# Fitting a nanobody to a Pseudonocardia DUF222 protein

The site on this DUF222 domain-containing protein from Pseudonocardia posed a mixed chemical problem. Its helices and loops placed nonpolar side chains beside charged groups and exposed backbone, so a binder had to cover greasy surface without stranding polar atoms away from water.

Target sequence: MSPSTNQPLLTPRHLAMLRAVAAGRGEALCGCEPDLLIDGRFCDHLATHELFHAGLIITAEPGPIGRRVAADITDIGRQALTVA

Starting nanobody: EVQLQASGGGLVQAGGSLRLSCAASGRTSSIYAIAWFRQAPGKEREFVTAIHLLVGFTSYTDSVKGRFTISRDNAKNTVYLEMNSLKPEDTAVYYCATVTVVDTSLIGRVSGYDYWGQGTQVTVSS

The two are predicted to dock like this:
Amino acid sequence: MSPSTNQPLLTPRHLAMLRAVAAGRGEALCGCEPDLLIDGRFCDHLATHELFHAGLIITAEPGPIGRRVAADITDIGRQALTVA
Amino acid sequence: EVQLQASGGGLVQAGGSLRLSCAASGRTSSIYAIAWFRQAPGKEREFVTAIHLLVGFTSYTDSVKGRFTISRDNAKNTVYLEMNSLKPEDTAVYYCATVTVVDTSLIGRVSGYDYWGQGTQVTVSS
């Protein structure tokens, strides 16, 4: 994937969340709209929604509603960190 | 609900250029990727290019690399496909498509997209 003329639109909050997930500090609370926890604390819901729906983070495995599973950064999420 | 409108198609000589537009309306704040697919007569719809609307990354099928460029406006409502050095084999109906939950493993697949615009015909004469 090549960053042509299109600059990223990620916020500092997005980047901080991505860095924490990449460092292994992220968990997801499973559901239709997963929540993200960093070091056991819930993150901003809108930023969480954006990162999951944009495909920058995923749950490491499926789980029933309410189960905490690891959160993983995707390949495109890692690439977004290198150009930030 | 998202609606897409593709435009800019036409008839052009081989070696020529065209610019396609894909205008999104409705709940545009909930989309994060737009892709172009094309379908020639008697063939299946095939991936051409995609752009990730949040991070700006692009991907291209091999046959168009170096000739086609995808871009977006600052508001993420319109995506452009600049097509240069056009060849007769680029003749197809071009469709734009989007999705509200991006799966990056499906970025080049029809199944990765839920919302499709009407196609625009591109015809490249030899």

All structures and binding outcomes here were predicted by computer, not measured. Numbering is sequential along each chain and follows no antibody scheme. Each step mutated the baseline, the best binder up to that point.

## 1. V55D

Binder Val55, in CDR2, sat against target Leu10, Leu56, Ile76 and Ala80. For V55D, the predicted outcome was a large loss of affinity. No reliable pose emerged, probably because this nonpolar patch could not compensate for burying a carboxylate. Valine stayed.

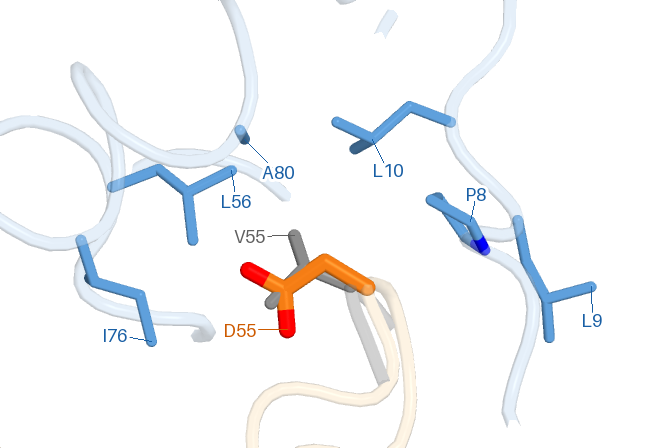
V55D laid onto the earlier pose, with the old side chain gray, the new one orange, and target residues including Leu10, Leu56, Ile76 and Ala80 blue. In every panel, a dashed line is a polar contact in that particular model; the text follows the consensus of the predictions, so the two can differ.

## 2. Y32K

Binder Tyr32, in CDR1, lay across target Glu50, His53 and Ala54. The modelled effect of Y32K was unfavorable for binding. Lysine lost Glu50 despite their opposite charges, and binder Thr100 lost its hydrogen bond to target His53. A flexible chain apparently replaced the broad ring poorly.

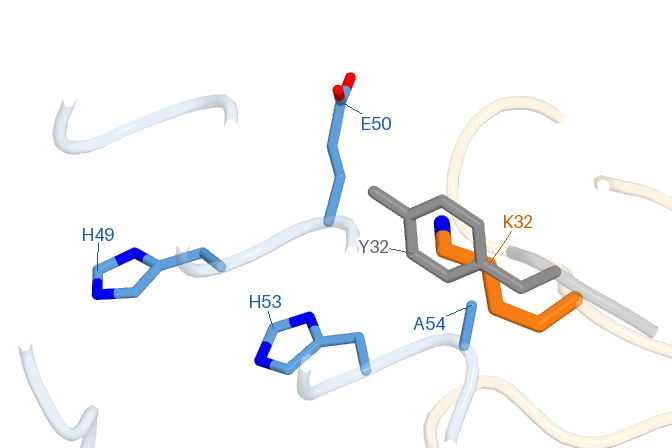
Y32K beside target Glu50, His53 and Ala54.

## 3. T100R

Binder Thr100, in CDR3, hydrogen-bonded through its backbone to target His53. The outcome of T100R was a predicted gain in binding. Arginine preserved that bond and reached target Glu33, forming a salt bridge that likely explained the gain. T100R entered the baseline.

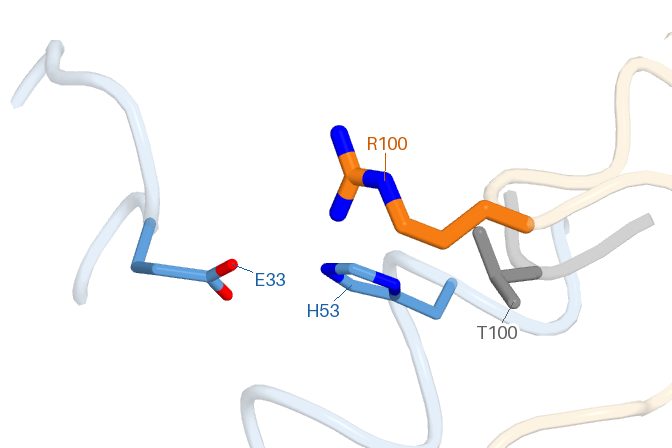
T100R with target Glu33 and His53.

## 4. Y32F+I51Y+F57Y+T104A

Alongside Tyr32, this step changed binder Ile51, which touched target Asn6; Phe57, which covered target Ile76, Gln79, Ala80 and Val83; and Thr104, which met target Ile76. The predicted outcome was a loss of affinity.

The pose shifted. Binder Phe32 traded target Glu50 for Leu9, Tyr51 had no steady partner, and Tyr57 gave up target Ala80 and Val83, although Ala104 added target Thr74. Reduced nonpolar coverage may have mattered, but no single mutation could be blamed.

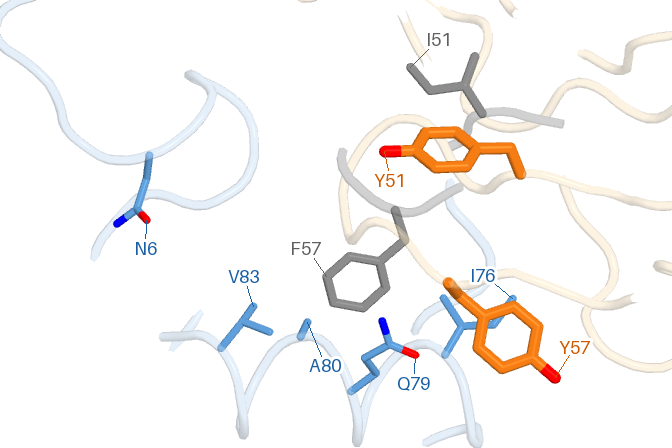
F57Y and I51Y with target Asn6, Ile76, Gln79, Ala80 and Val83.

## 5. L54R+F57Y+T58L+V101A

Binder Leu54 paired backbones with target Leu9 and nestled against Leu9, Leu10 and Ala54. Binder Phe57 covered the target's Ile76 helix, Thr58 grazed target Asn6, and Val101 leaned on target His53. The computed effect was strongly unfavorable for binding. No dependable pose remained. A charge among the leucines was one plausible cause, though it was not tested alone.

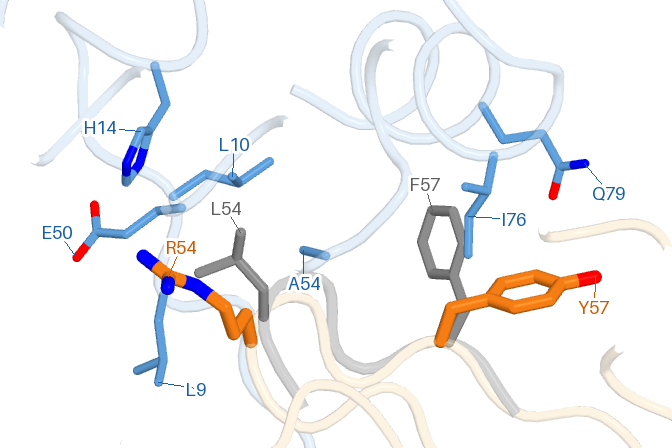
L54R and F57Y laid onto the earlier pose, near target Leu9, Leu10, Ala54, Ile76 and Gln79.

## 6. T104E

Binder Thr104, in CDR3, contacted only target Ile76. The outcome of T104E was a gain in predicted binding. Glutamate lay along target Thr74, Asp75 and Ile76 and hydrogen-bonded to the backbone of the last two, while binder Val55 lost target Ile76.

Backbone NH groups at the start of a helix suit a carboxylate, which probably outweighed repulsion from target Asp75. T104E was carried forward.

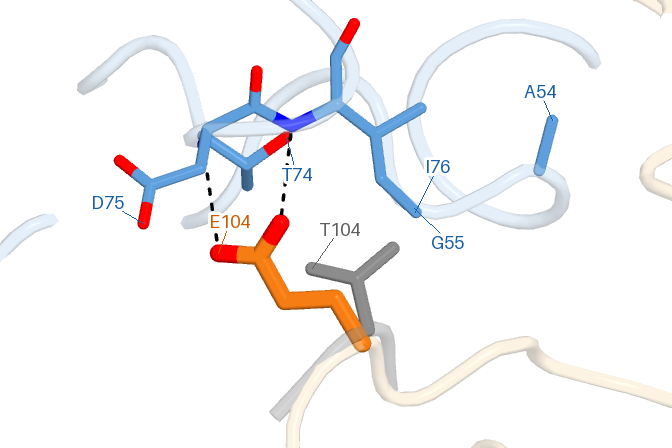
T104E with target Thr74, Asp75 and Ile76.

## 7. V110P

Binder Val110, in CDR3, had no lasting target contact. For V110P, the prediction was essentially unchanged affinity. Proline also found no partner, which likely explained the tolerance, although binder Ile51 lost target Asn6. The baseline stood.

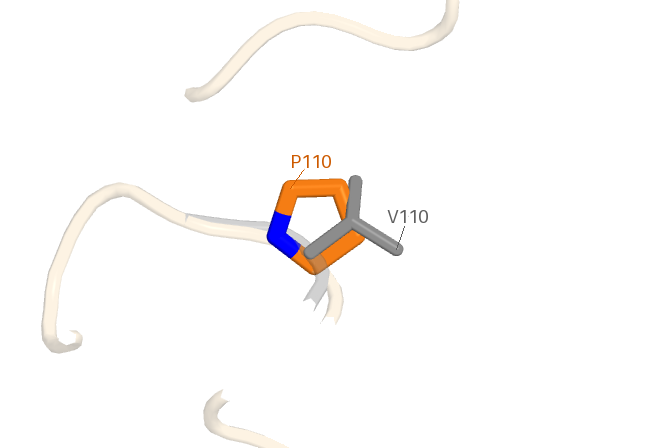
V110P, with no target residue close enough to draw.

## 8. G56L

Binder Gly56, in CDR2, only brushed target Asn6. The modelled effect of G56L was neutral for binding. The pose shifted, and the new leucine merely skimmed target Gln79 and Val83. Contacts gained elsewhere, with target Pro8 and Gly55, may have offset those lost with Glu50, Asn6 and Ala54. Glycine stayed.

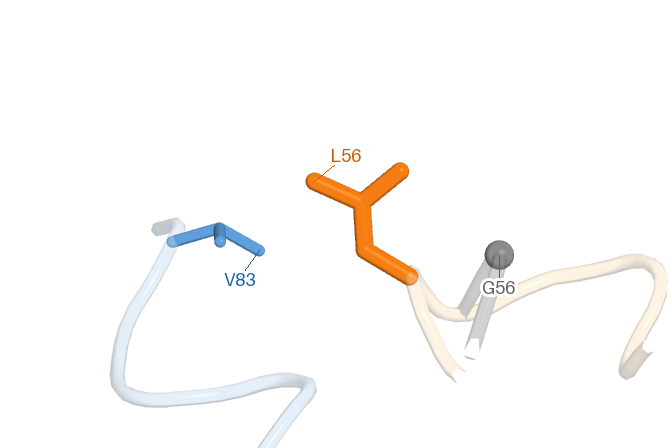
G56L near target Val83, with the old binder laid onto the new pose.

## 9. Y32G+L54S+R100P+V101I

Binder Tyr32 and Val101 flanked target His53, and Leu54 held target Leu9. Binder Arg100 by now only grazed target His53. The outcome of these four mutations was a large predicted loss of binding, with no trustworthy pose. Stripping two large side chains and constraining CDR3 with proline could each have contributed.

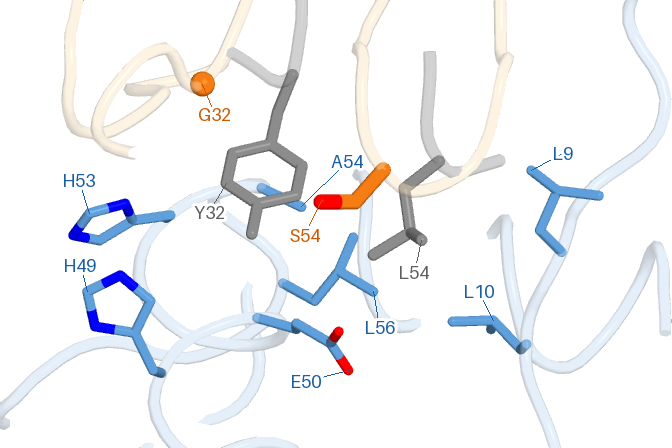
L54S and Y32G with target Leu9, Leu10, Glu50, His53 and Ala54.

## 10. Y32R

Binder Tyr32 still spanned target Glu50, His53 and Ala54. For Y32R, the predicted outcome was a large loss of affinity. Arginine retained only Ala54, and backbone atoms of target Leu9 and Gln7 lost their hydrogen bonds to binder Leu54 and Arg72. The ring may therefore have helped seat neighboring loops.

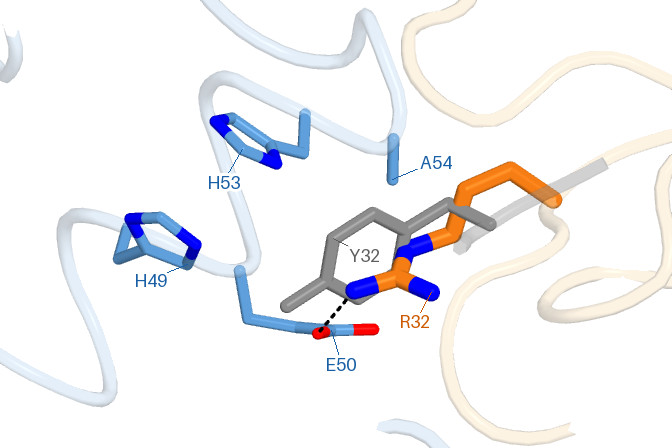
Y32R facing target Glu50, His53 and Ala54.

## 11. Y32D

This step put aspartate in place of the same binder tyrosine on the target's His53 helix. The computed effect was strongly unfavorable for binding. The binder could not be placed reliably. Aspartate was probably too short to cover the helix and may have repelled target Glu50. Tyrosine stayed.

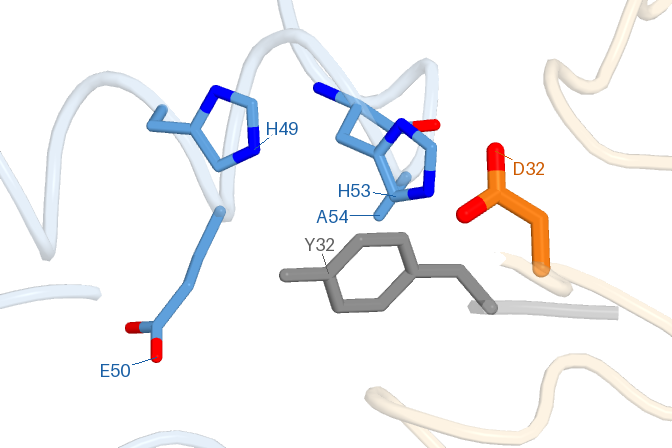
Y32D with target His49, Glu50, His53 and Ala54.

## 12. L53M+F57I+V99P+V110P

Binder Leu53 grazed target Leu9, and Phe57 covered target Ile76, Gln79, Ala80 and Val83. Binder Val99 and Val110 had no steady contacts. The outcome was a predicted gain in binding, and all four mutations joined the baseline.

Binder Met53 still grazed target Leu9, Ile57 kept only target Ile76 and Gln79, and neither proline engaged the target. Binder Val102 gained target Gly55, while His52 stopped packing against target Ala54 and Val55 lost target Leu10. These contacts did not explain the gain. The prolines might have stiffened CDR3, although V110P alone had been neutral.

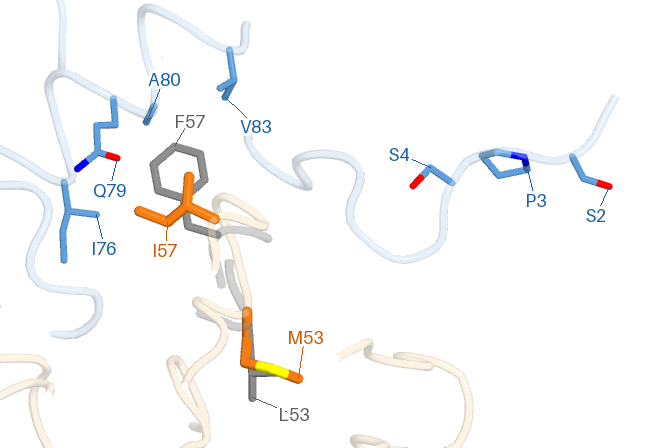
F57I and L53M with target residues including Pro3, Ile76, Gln79, Ala80 and Val83.

## 13. V55M

Binder Val55 now rested on target Leu56 and Ala80. For V55M, the predicted outcome was a loss of affinity. Methionine kept only Ala80, and binder Ile57 lost target Ile76, although Arg100 regained its backbone bond to target His53. The longer chain apparently fitted poorly despite being nonpolar, and valine stayed.

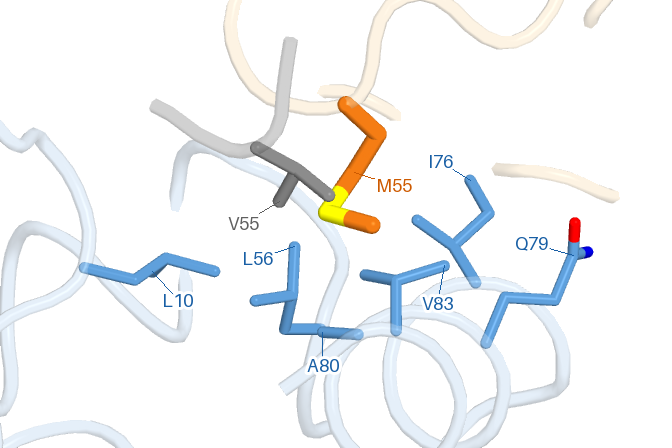
V55M among target Leu10, Leu56, Ile76 and Ala80.

## 14. I51H

Binder Ile51, in CDR2, scarcely reached target Asn6. The modelled effect of I51H was neutral for binding. Histidine made fuller contact with Asn6, but binder Ile57 lost target Ile76, perhaps an even trade. The mutation was not kept.

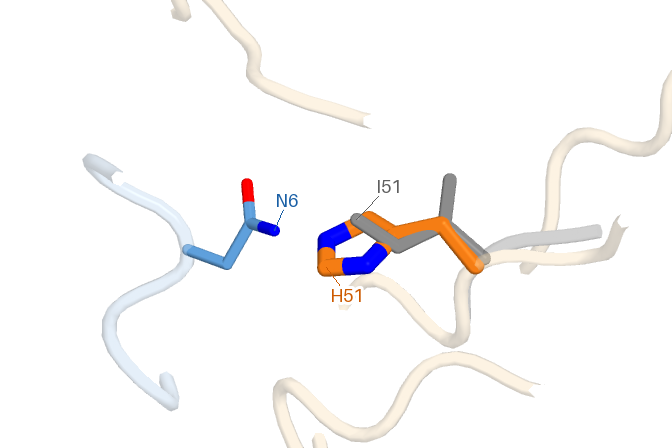
I51H beside target Asn6.

## 15. Y32L+G56S+I57L+E104F

Binder Tyr32 covered the target's His53 helix, Gly56 brushed target Asn6, Ile57 met target Ile76 and Gln79, and Glu104 bonded to the backbone of target Asp75 and Ile76. The outcome was a large loss of predicted binding. No credible pose resulted. Removing both the tyrosine ring and the carboxylate was a likely cause, but their shares could not be separated.

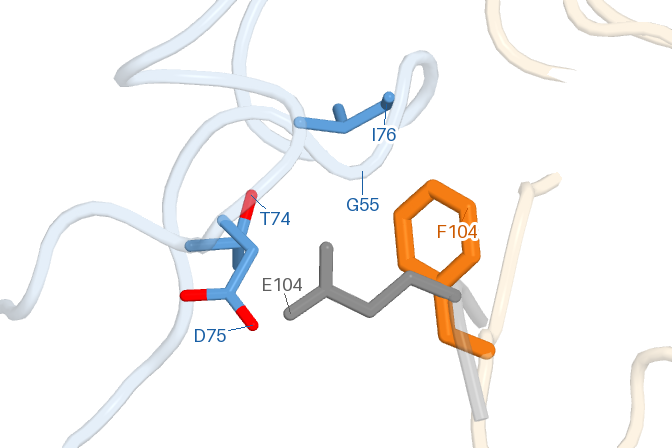
E104F with target Gly55, Thr74, Asp75 and Ile76.

## 16. E104Y

Binder Glu104 lay along target Thr74, Asp75 and Ile76. For E104Y, the predicted outcome was a loss of affinity. Tyrosine touched only Ile76 and made neither backbone hydrogen bond, and binder Val102 lost target Gly55. Those bonds seemed worth more than aromatic bulk, so glutamate stayed.

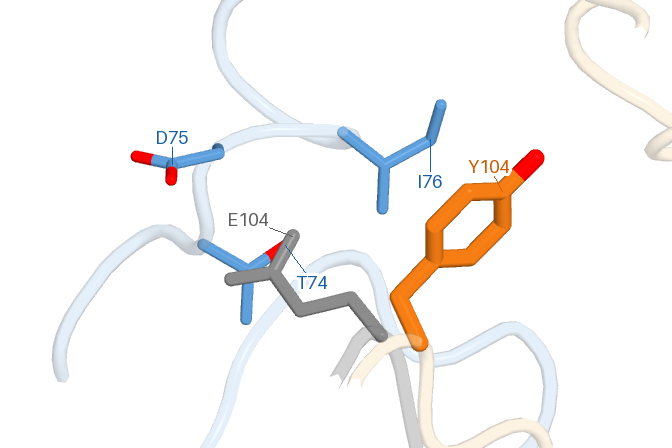
E104Y near target Thr74, Asp75 and Ile76.

## 17. I34V

Binder Ile34, in CDR1, made no persistent target contact. The computed effect of I34V was neutral for binding. Valine made none either, so the small trim presumably left the interface undisturbed. The baseline was unchanged.

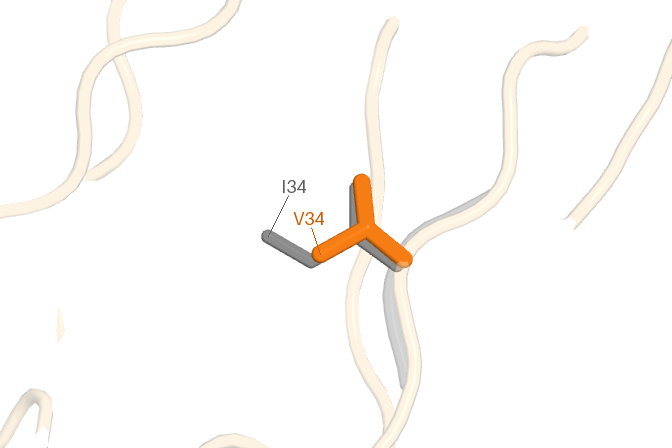
I34V, with no target residue near enough to show.

## The resulting design and what the target wants

The best design was the baseline from step 12, carrying L53M+F57I+V99P+T100R+T104E+V110P. It was predicted to bind far better than the start, with a confidently modelled interface.

Final nanobody: EVQLQASGGGLVQAGGSLRLSCAASGRTSSIYAIAWFRQAPGKEREFVTAIHMLVGITSYTDSVKGRFTISRDNAKNTVYLEMNSLKPEDTAVYYCATPRVVDESLIGRPSGYDYWGQGTQVTVSS

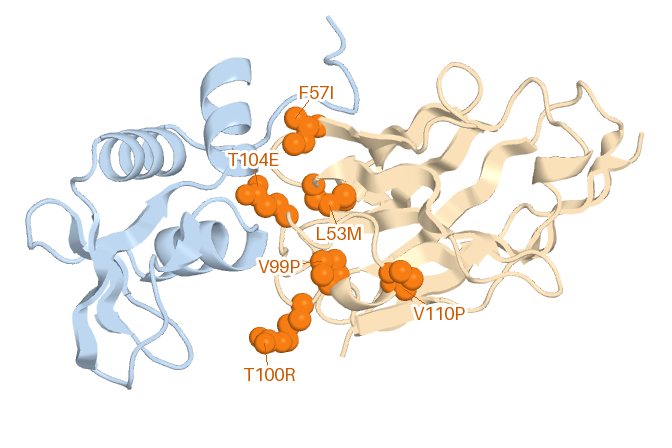
The whole final complex, with the target pale blue, the binder pale orange, and side chains that differ from the start as orange spheres.

The predictions favored tyrosine at binder position 32 across target Glu50, His53 and Ala54, and compact, nonpolar valine at 55 against target Leu56 and Ala80. At 104 they favored glutamate, bonded to the backbone of target Asp75 and Ile76. Arginine at 100 helped when introduced, although its salt bridge did not persist. Isoleucine at 57 was favored only as part of a group.

The target's backbone carried much of the remaining interface, with hydrogen bonds from binder His52 to target Ala54, Leu54 to target Leu9, Val102 to target His53, and framework Arg72 to target Thr5 and Gln7. The predictions favored designs that kept this network and avoided charged residues at binder position 32, aspartate or a longer chain at 55, and aromatic replacements for the carboxylate at 104.